Reading a nanobody interface on RsfS, edit by edit

Our target is the ribosomal silencing factor RsfS from an unclassified member of the Elusimicrobiota, and our binder is a nanobody. Every structure here is a model and every binding outcome a prediction; nothing has been measured.

The target sequence: MENTTKKIAPITLAKEAARLFWGKKGKKIVVLNVHKLTTIADYIVIGTVESSVQMATVYDFIAAHFKQKGCFQIERQQTKVEQSPNWRIMDYGSVIVNIMTQPTREFYSLEKIWHKARKLTFR

The starting nanobody: QVQLVETGGGLVQAGGSLRLSCVASGGTSSIYTVGWFRQAPGKERDFVAGINLGTSVTYYQDSVKGRFTISRDNAKNTVYLQMNSLKPEDTAVYYCKAEVLLPDGSYLFRDVWGRGTLVTVSS

Predicted structure:
């Protein structure tokens, strides 16, 4: 598949993903600016879902939205991530979206890794 | 390179207790989580308990909750699994796994597994 996407600014992509997550009743949604902290992405979005049904709904809604804009997820060779019913990752290169159940989010505490990151408003 | 060695397995009567140890060496400051898994003959490897080394947050499979306790001793680079009120159904090879955080800002983990230690619970 040829990826002929129009450029979407990373901050716009991150905030749109967060709004879509929020629109599907996701909870504790944060957008973290990691641009100066890591080379893997510019923004990390983290939000909580309460069920496997909501997990699928959020994932599909975000994916469909960006597909219509010609934005597709990428695959990275250097890492191994096991997708699970408790944690799904959507990797758009400059933006990585984390959809997590509450127990899994509490266990991994990703925000602690990024405690120096500025939290952005998206609403 | 992170290496893990499990010790403390053995034969115990139902109702008894054992404490397993997972000793880590090599690059241990990069370990983000440690978990215990078990594999009974003919079964898939199942999650038992996990600990986030940065936050001390723990998580347990329902079948062991209240009977097993995961803990750590950072000075010894060791994670323990205290197993009480053991049942024949707990018989398995127990493995520890570390999720290693990569230094280039990838928050995705690399898995490192120990070789396992056998626990046999007789009726």
């Amino acid at each position: 598949m040829e990826n002929t996407t129009k450029k979407i600014a990373p901050i716009t992509l991150a905030k749109e993903a967060a709004r879509l997550f929020w629109g599907k009743k996701g909870k504790k949604i944060v957008v973290l600016n990691v641009h100066k902290l890591t080379t893997i992405a510019d923004y990390i979005v983290i939000g909580t879902v309460e069920s496997s049904v909501q997990m699928a709904t959020v994932y599909d809604f975000i994916a469909a939205h960006f597909k219509q804009k010609g934005c597709f997820q990428i695959e990275r060779q250097q890492t191994k991530v096991e997708q699970s019913p408790n944690w799904r990752i959507m990797d758009y290169g400059s933006v990585i979206v984390n959809i997590m159940t509450q127990p899994t989010r509490e266990f991994y505490s990703l925000e602690k890794i990024w405690h120096k990151a500025r939290k952005l408003t998206f609403r | 390179q992170v290496q893990l060695v499990e010790t403390g397995g053995g034969l115990v009567q139902a109702g008894g207790s054992l404490r397993l140890s997972c000793v880590a060496s090599g690059g241990t400051s990069s370990i983000y989580t440690v978990g215990w898994f078990r594999q009974a003959p003919g079964k898939e490897r199942d999650f038992v308990a996990g600990i986030n080394l940065g936050t001390s947050v723990t998580y347990y499979q329902d079948s062991v909750k209240g009977r097993f306790t995961i803990s750590r001793d950072n000075a010894k680079n060791t994670v323990y699994l205290q197993m009480n009120s053991l049942k024949p159904e707990d018989t398995a090879v127990y493995y520890c796994k570390a999720e290693v955080l990569l230094p280039d800002g990838s928050y995705l983990f690399r898995d490192v597994w120990g070789r396992g230690t056998l626990v046999t619970v007789s009726s």

We number straight along each chain, without an antibody numbering scheme. The site on the target combines a helical stretch, including F107, Y108, K112, I113 and W114, with strand residues such as I44, W87, I96 and N98, and loops around I40 and K80. At the start, the nanobody's CDR1 and CDR2 meet the helical stretch, while CDR3 also reaches the strands. Each mutant is compared with the working design, the best so far, and every edit is to the binder.

Consider F109G. Relative to the working design, predicted affinity is sharply lowered. F109, in CDR3, rests against the target's W87 and Y108, and with glycine there is no reliable placement of the binder. Removing the ring probably empties an important space between those aromatics and loosens the loop.

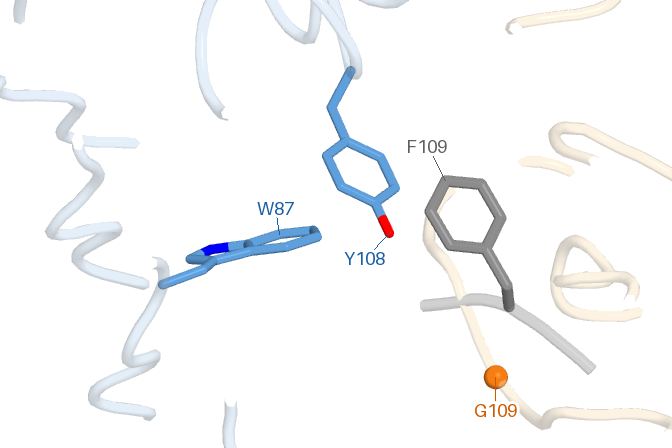
F109G beside the target's W87 and Y108, with the old side chain gray, the new one orange and target residues blue. These views use one predicted model apiece and draw its polar contacts as dashes; the discussion ignores those that don't recur across predictions.

For the G105D mutant, predicted affinity stays about level. This CDR3 glycine only grazes the target's I40 and W114, while aspartate settles against I40. There is apparently room for a side chain, but little reward for a charge on a hydrophobic neighbor. We keep glycine.

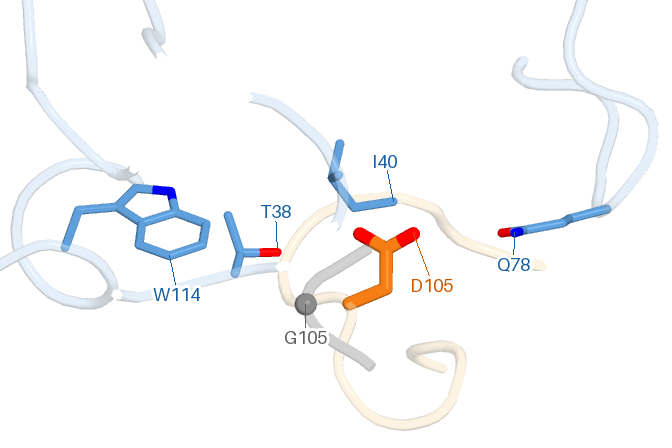
G105D with the target's T38, I40, Q78 and W114.

The mutant Y32I is predicted to underperform the working design badly. In CDR1, Y32 hydrogen-bonds to the backbone of the target's Y108 and S109 and lies against Y108 and I113. Isoleucine yields no dependable model of the complex, plausibly because it has neither the hydroxyl nor the reach of tyrosine.

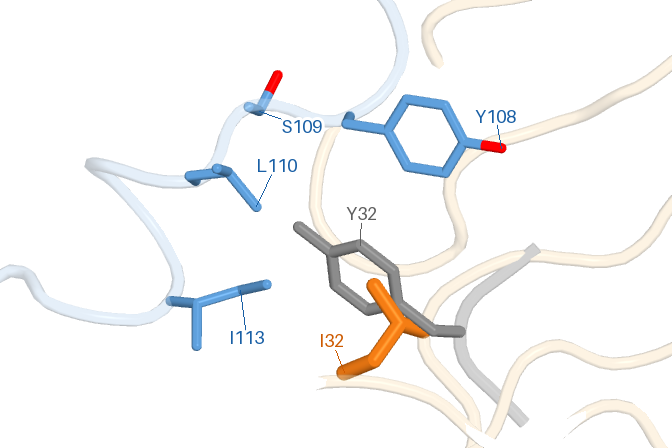
Y32I with the target's Y108, S109, L110 and I113.

With T58H, the computed verdict is no real difference. Threonine and histidine alike barely brush the target's F107 from CDR2. Elsewhere, the binder's D104 gains a hydrogen bond to the target's T38, and the binder's Y59 loses its packing on F107. Position 58 looks peripheral, and threonine stays.

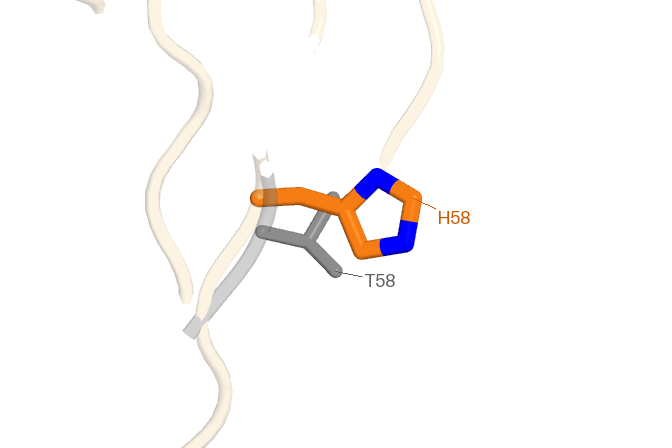
T58H, with no target residue close enough to be drawn.

Consider G50D, which lowers predicted affinity a great deal. G50, in CDR2, makes only glancing contact with the target's F107, yet with aspartate the binder finds no convincing pose. Perhaps glycine's value is the space it leaves, and a carboxylate is hard to bury beside that ring.

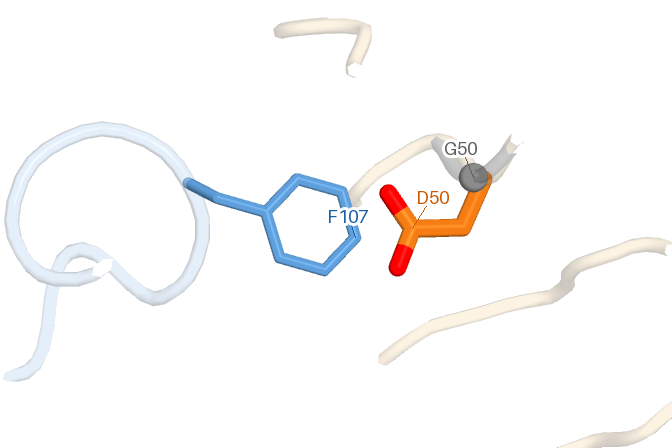
G50D laid onto the earlier design's pose, with the target's F107.

For T33F, predicted affinity falls steeply. The small CDR1 threonine fits against the target's F107 and Y108, whereas phenylalanine leaves the complex without a trustworthy arrangement. Aromatic neighbors might seem to invite another ring, but this spot is probably too tight for one.

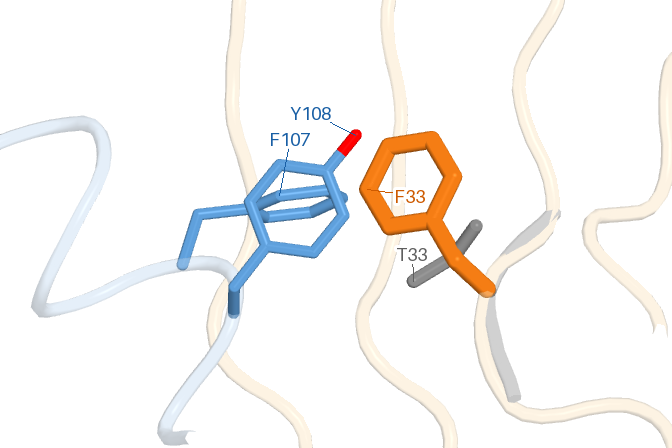
T33F laid onto the earlier design's pose, with the target's F107 and Y108.

Y107W is predicted to roughly match the working design. The binder's Y107, in CDR3, lies on the target's I44, W87 and I96 and hydrogen-bonds to N98. Tryptophan keeps all that and adds I40, L110 and W114. Broader contact brings no clear gain, so tyrosine remains.

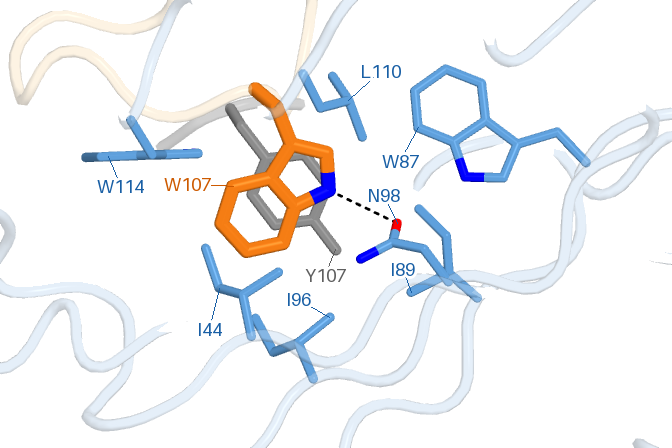
Y107W with target residues including I44, W87, N98 and W114.

On F109L, the prediction is plainly worse. Leucine still touches the target's Y108 but loses phenylalanine's contact with W87. The loss is milder than with glycine, suggesting that hydrophobic bulk does part of the job and that the ring is what spans both aromatics.

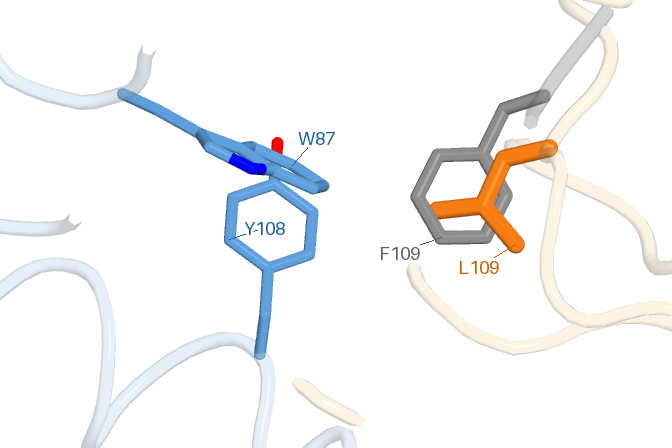
F109L with the target's W87 and Y108.

Consider S106L. Predicted affinity is neither appreciably raised nor lowered. The CDR3 serine skims the target's T38 and I40, and leucine instead leans on W114. That pairing is chemically reasonable but earns no visible advantage, and we keep serine.

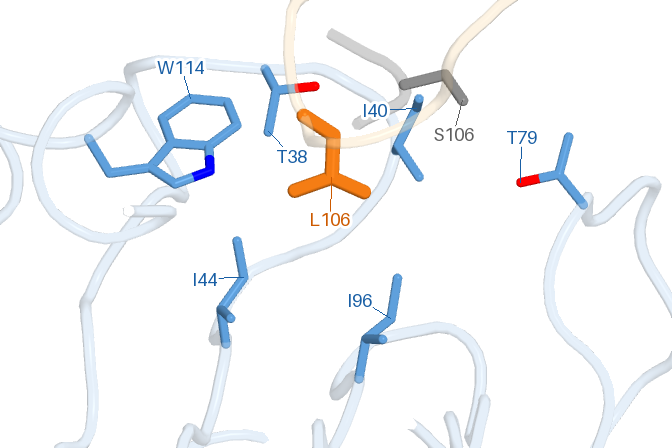
S106L with target residues including T38, I40 and W114.

For Y59E, predicted affinity rises. Both tyrosine and glutamate sit against the target's F107 from CDR2, and no new salt bridge appears, so the contacts do not explain the gain. Evidently this position need not be aromatic. Y59E joins the working design.

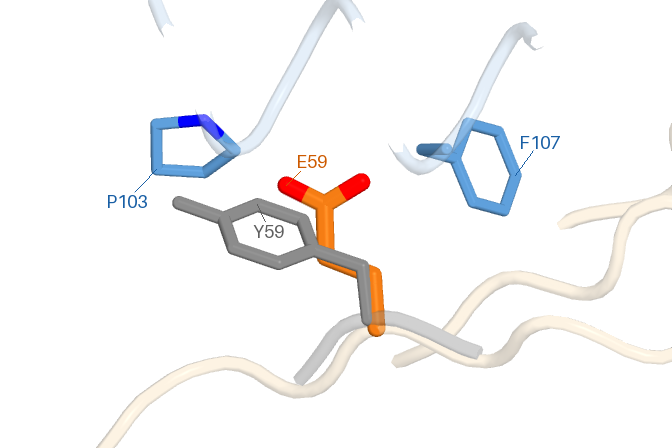
Y59E with the target's P103 and F107.

On this background, Y107N is predicted to underperform. In the working design's model, the binder's Y107 now only grazes the target's I40, so its placement is not fixed. Asparagine forms a hydrogen bond to the target's N98, but that does not translate into a gain here, and the contacts leave the loss unexplained.

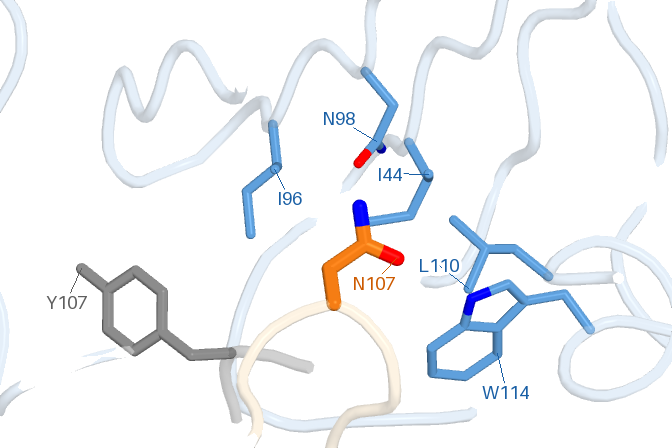
Y107N with target residues including N98, L110 and W114, the old binder laid onto the new pose.

For Y107L, the computed call is worse. Where tyrosine just brushes the target's I40, leucine nestles against I44, L110 and W114. It cannot offer the target's N98 a side-chain hydrogen bond, though asparagine could and also lost. Hydrophobic contact alone seems insufficient, and tyrosine stays.

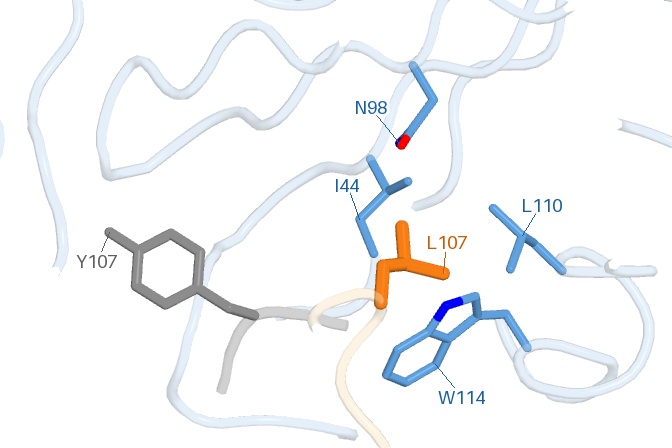
Y107L with the target's I44, N98, L110 and W114, the old binder laid onto the new pose.

Consider L102G, which raises predicted affinity. This CDR3 leucine hardly touches the target's Q78, and glycine makes no persistent contact at all. The benefit is presumably indirect: glycine allows backbone angles that may help the loop settle. We carry L102G forward alongside Y59E.

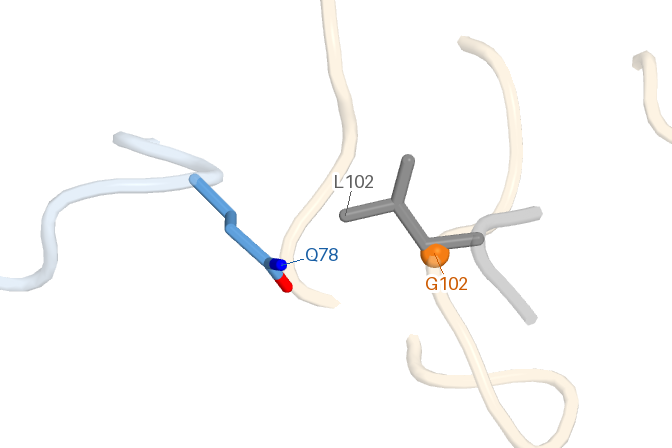
L102G with the target's Q78.

For E99M, predicted affinity drops heavily. E99, in CDR3, both packs against and hydrogen-bonds to the target's Y108. Methionine touches Y108 and W87 but gives up the bond. Meanwhile the binder's Y107 comes away from W87, and its F109 from Y108. The carboxylate may be helping to position the surrounding loop.

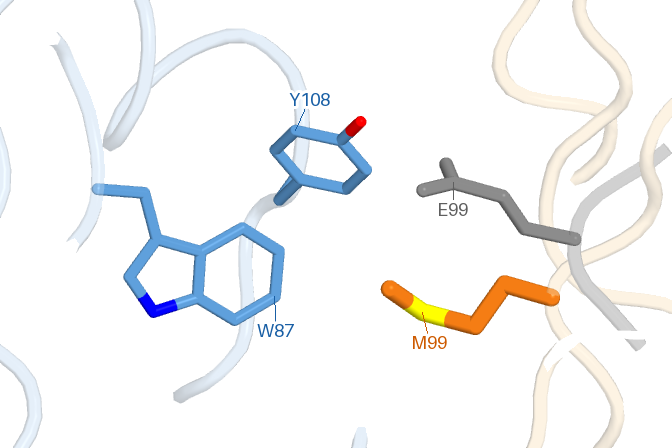
E99M with the target's W87 and Y108.

Y107N, now tried with L102G in place, is predicted to outperform the working design. Here tyrosine lies against the target's I40, I44, W87, N98, L110 and W114, with a hydrogen bond to N98. Asparagine touches less, packing on L110, but hydrogen-bonds to both N98 and W114. Nearby, the binder's P103, D104 and S106 gain contacts with the target's I40, T39 and W114, respectively.

The same edit lost earlier, and the only sequence difference between the two backgrounds is L102G. A plausible reading is that the more flexible loop can close in around a smaller polar residue. Y107N enters the working design.

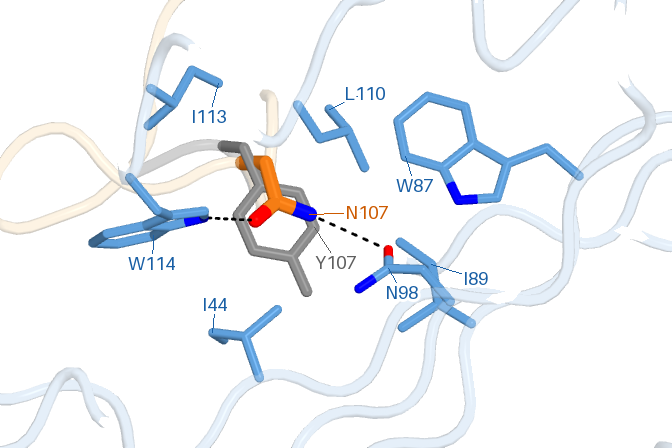
Y107N with target residues including W87, N98, L110 and W114.

With E59D, the prediction is essentially no difference. Aspartate rests on the target's F107 as glutamate does, and the binder's P103 picks up a contact with the target's T79. Either acid appears to serve, and we retain glutamate.

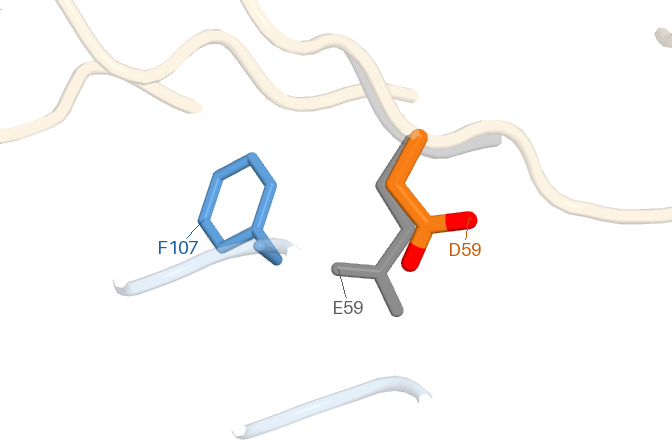
E59D with the target's F107.

Consider E99T. Predicted affinity is greatly lowered. By now the binder's E99 forms a salt bridge with the target's K80 as well as bonding to and packing on Y108, despite the like charge of the target's E82 nearby. Threonine gives no credible bound structure. Taken with methionine, this suggests that the position needs both length and a carboxylate.

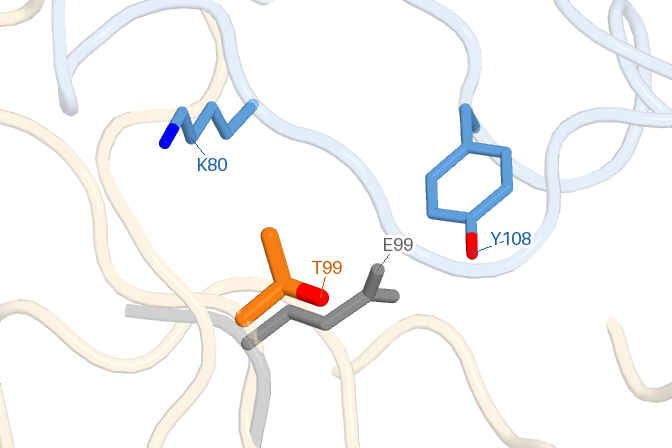
E99T with the target's K80 and Y108.

For T55F, predicted affinity falls a long way. T55, in CDR2, sits against the target's K112, and with phenylalanine the model cannot place the binder with confidence. The ring may crowd the helix or disturb the CDR2 turn, though we cannot tell which.

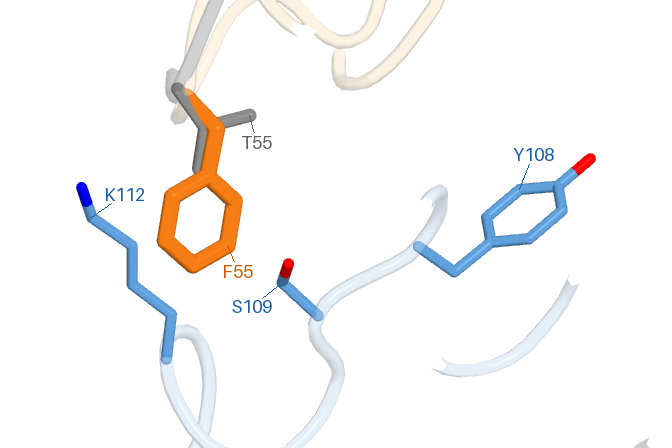
T55F laid onto the earlier design's pose, with the target's Y108, S109 and K112.

The best design overall is therefore Y59E+L102G+Y107N. It has a confidently modeled interface and is predicted to bind far better than the starting nanobody.

Its sequence: QVQLVETGGGLVQAGGSLRLSCVASGGTSSIYTVGWFRQAPGKERDFVAGINLGTSVTEYQDSVKGRFTISRDNAKNTVYLQMNSLKPEDTAVYYCKAEVLGPDGSNLFRDVWGRGTLVTVSS

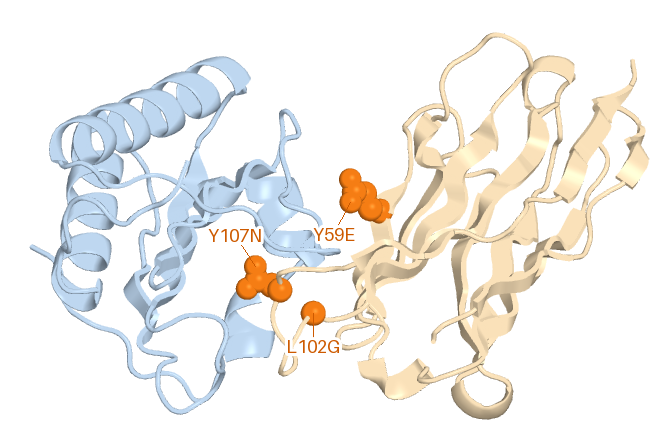
The whole final complex, with the target pale blue, the binder pale orange and the side chains that differ from the start as orange spheres.

So what does this target want? The predictions favor a close fit around its F107 and Y108. On the binder, that means a tyrosine at 32 to bond to the target's backbone, an aromatic ring at 109 to span the target's W87 and Y108, and a glutamate at 99 to engage its Y108 and K80. They favor small residues at binder positions 33, 50 and 55, and an acid over tyrosine at 59. In CDR3, they favor glycine at 102 and, in its company, asparagine at 107 to bond to the target's N98 and W114.

The final model also has the binder's N52 bonding to the helix backbone, D104 bonding to the target's T39, L108 packing against its I40, I89 and I96, and D111 pairing with its K80, although no edit tests these positions.

The predictions argue against bulky rings at binder positions 33 and 55, a carboxylate at 50, and giving up the side chains of Y32, E99 or F109. The larger side chains tried at 105, 106 and 107 add contact without a clear predicted gain. And they favor judging each CDR3 edit together with the rest of its loop, since the same edit can lose in one background and win in another.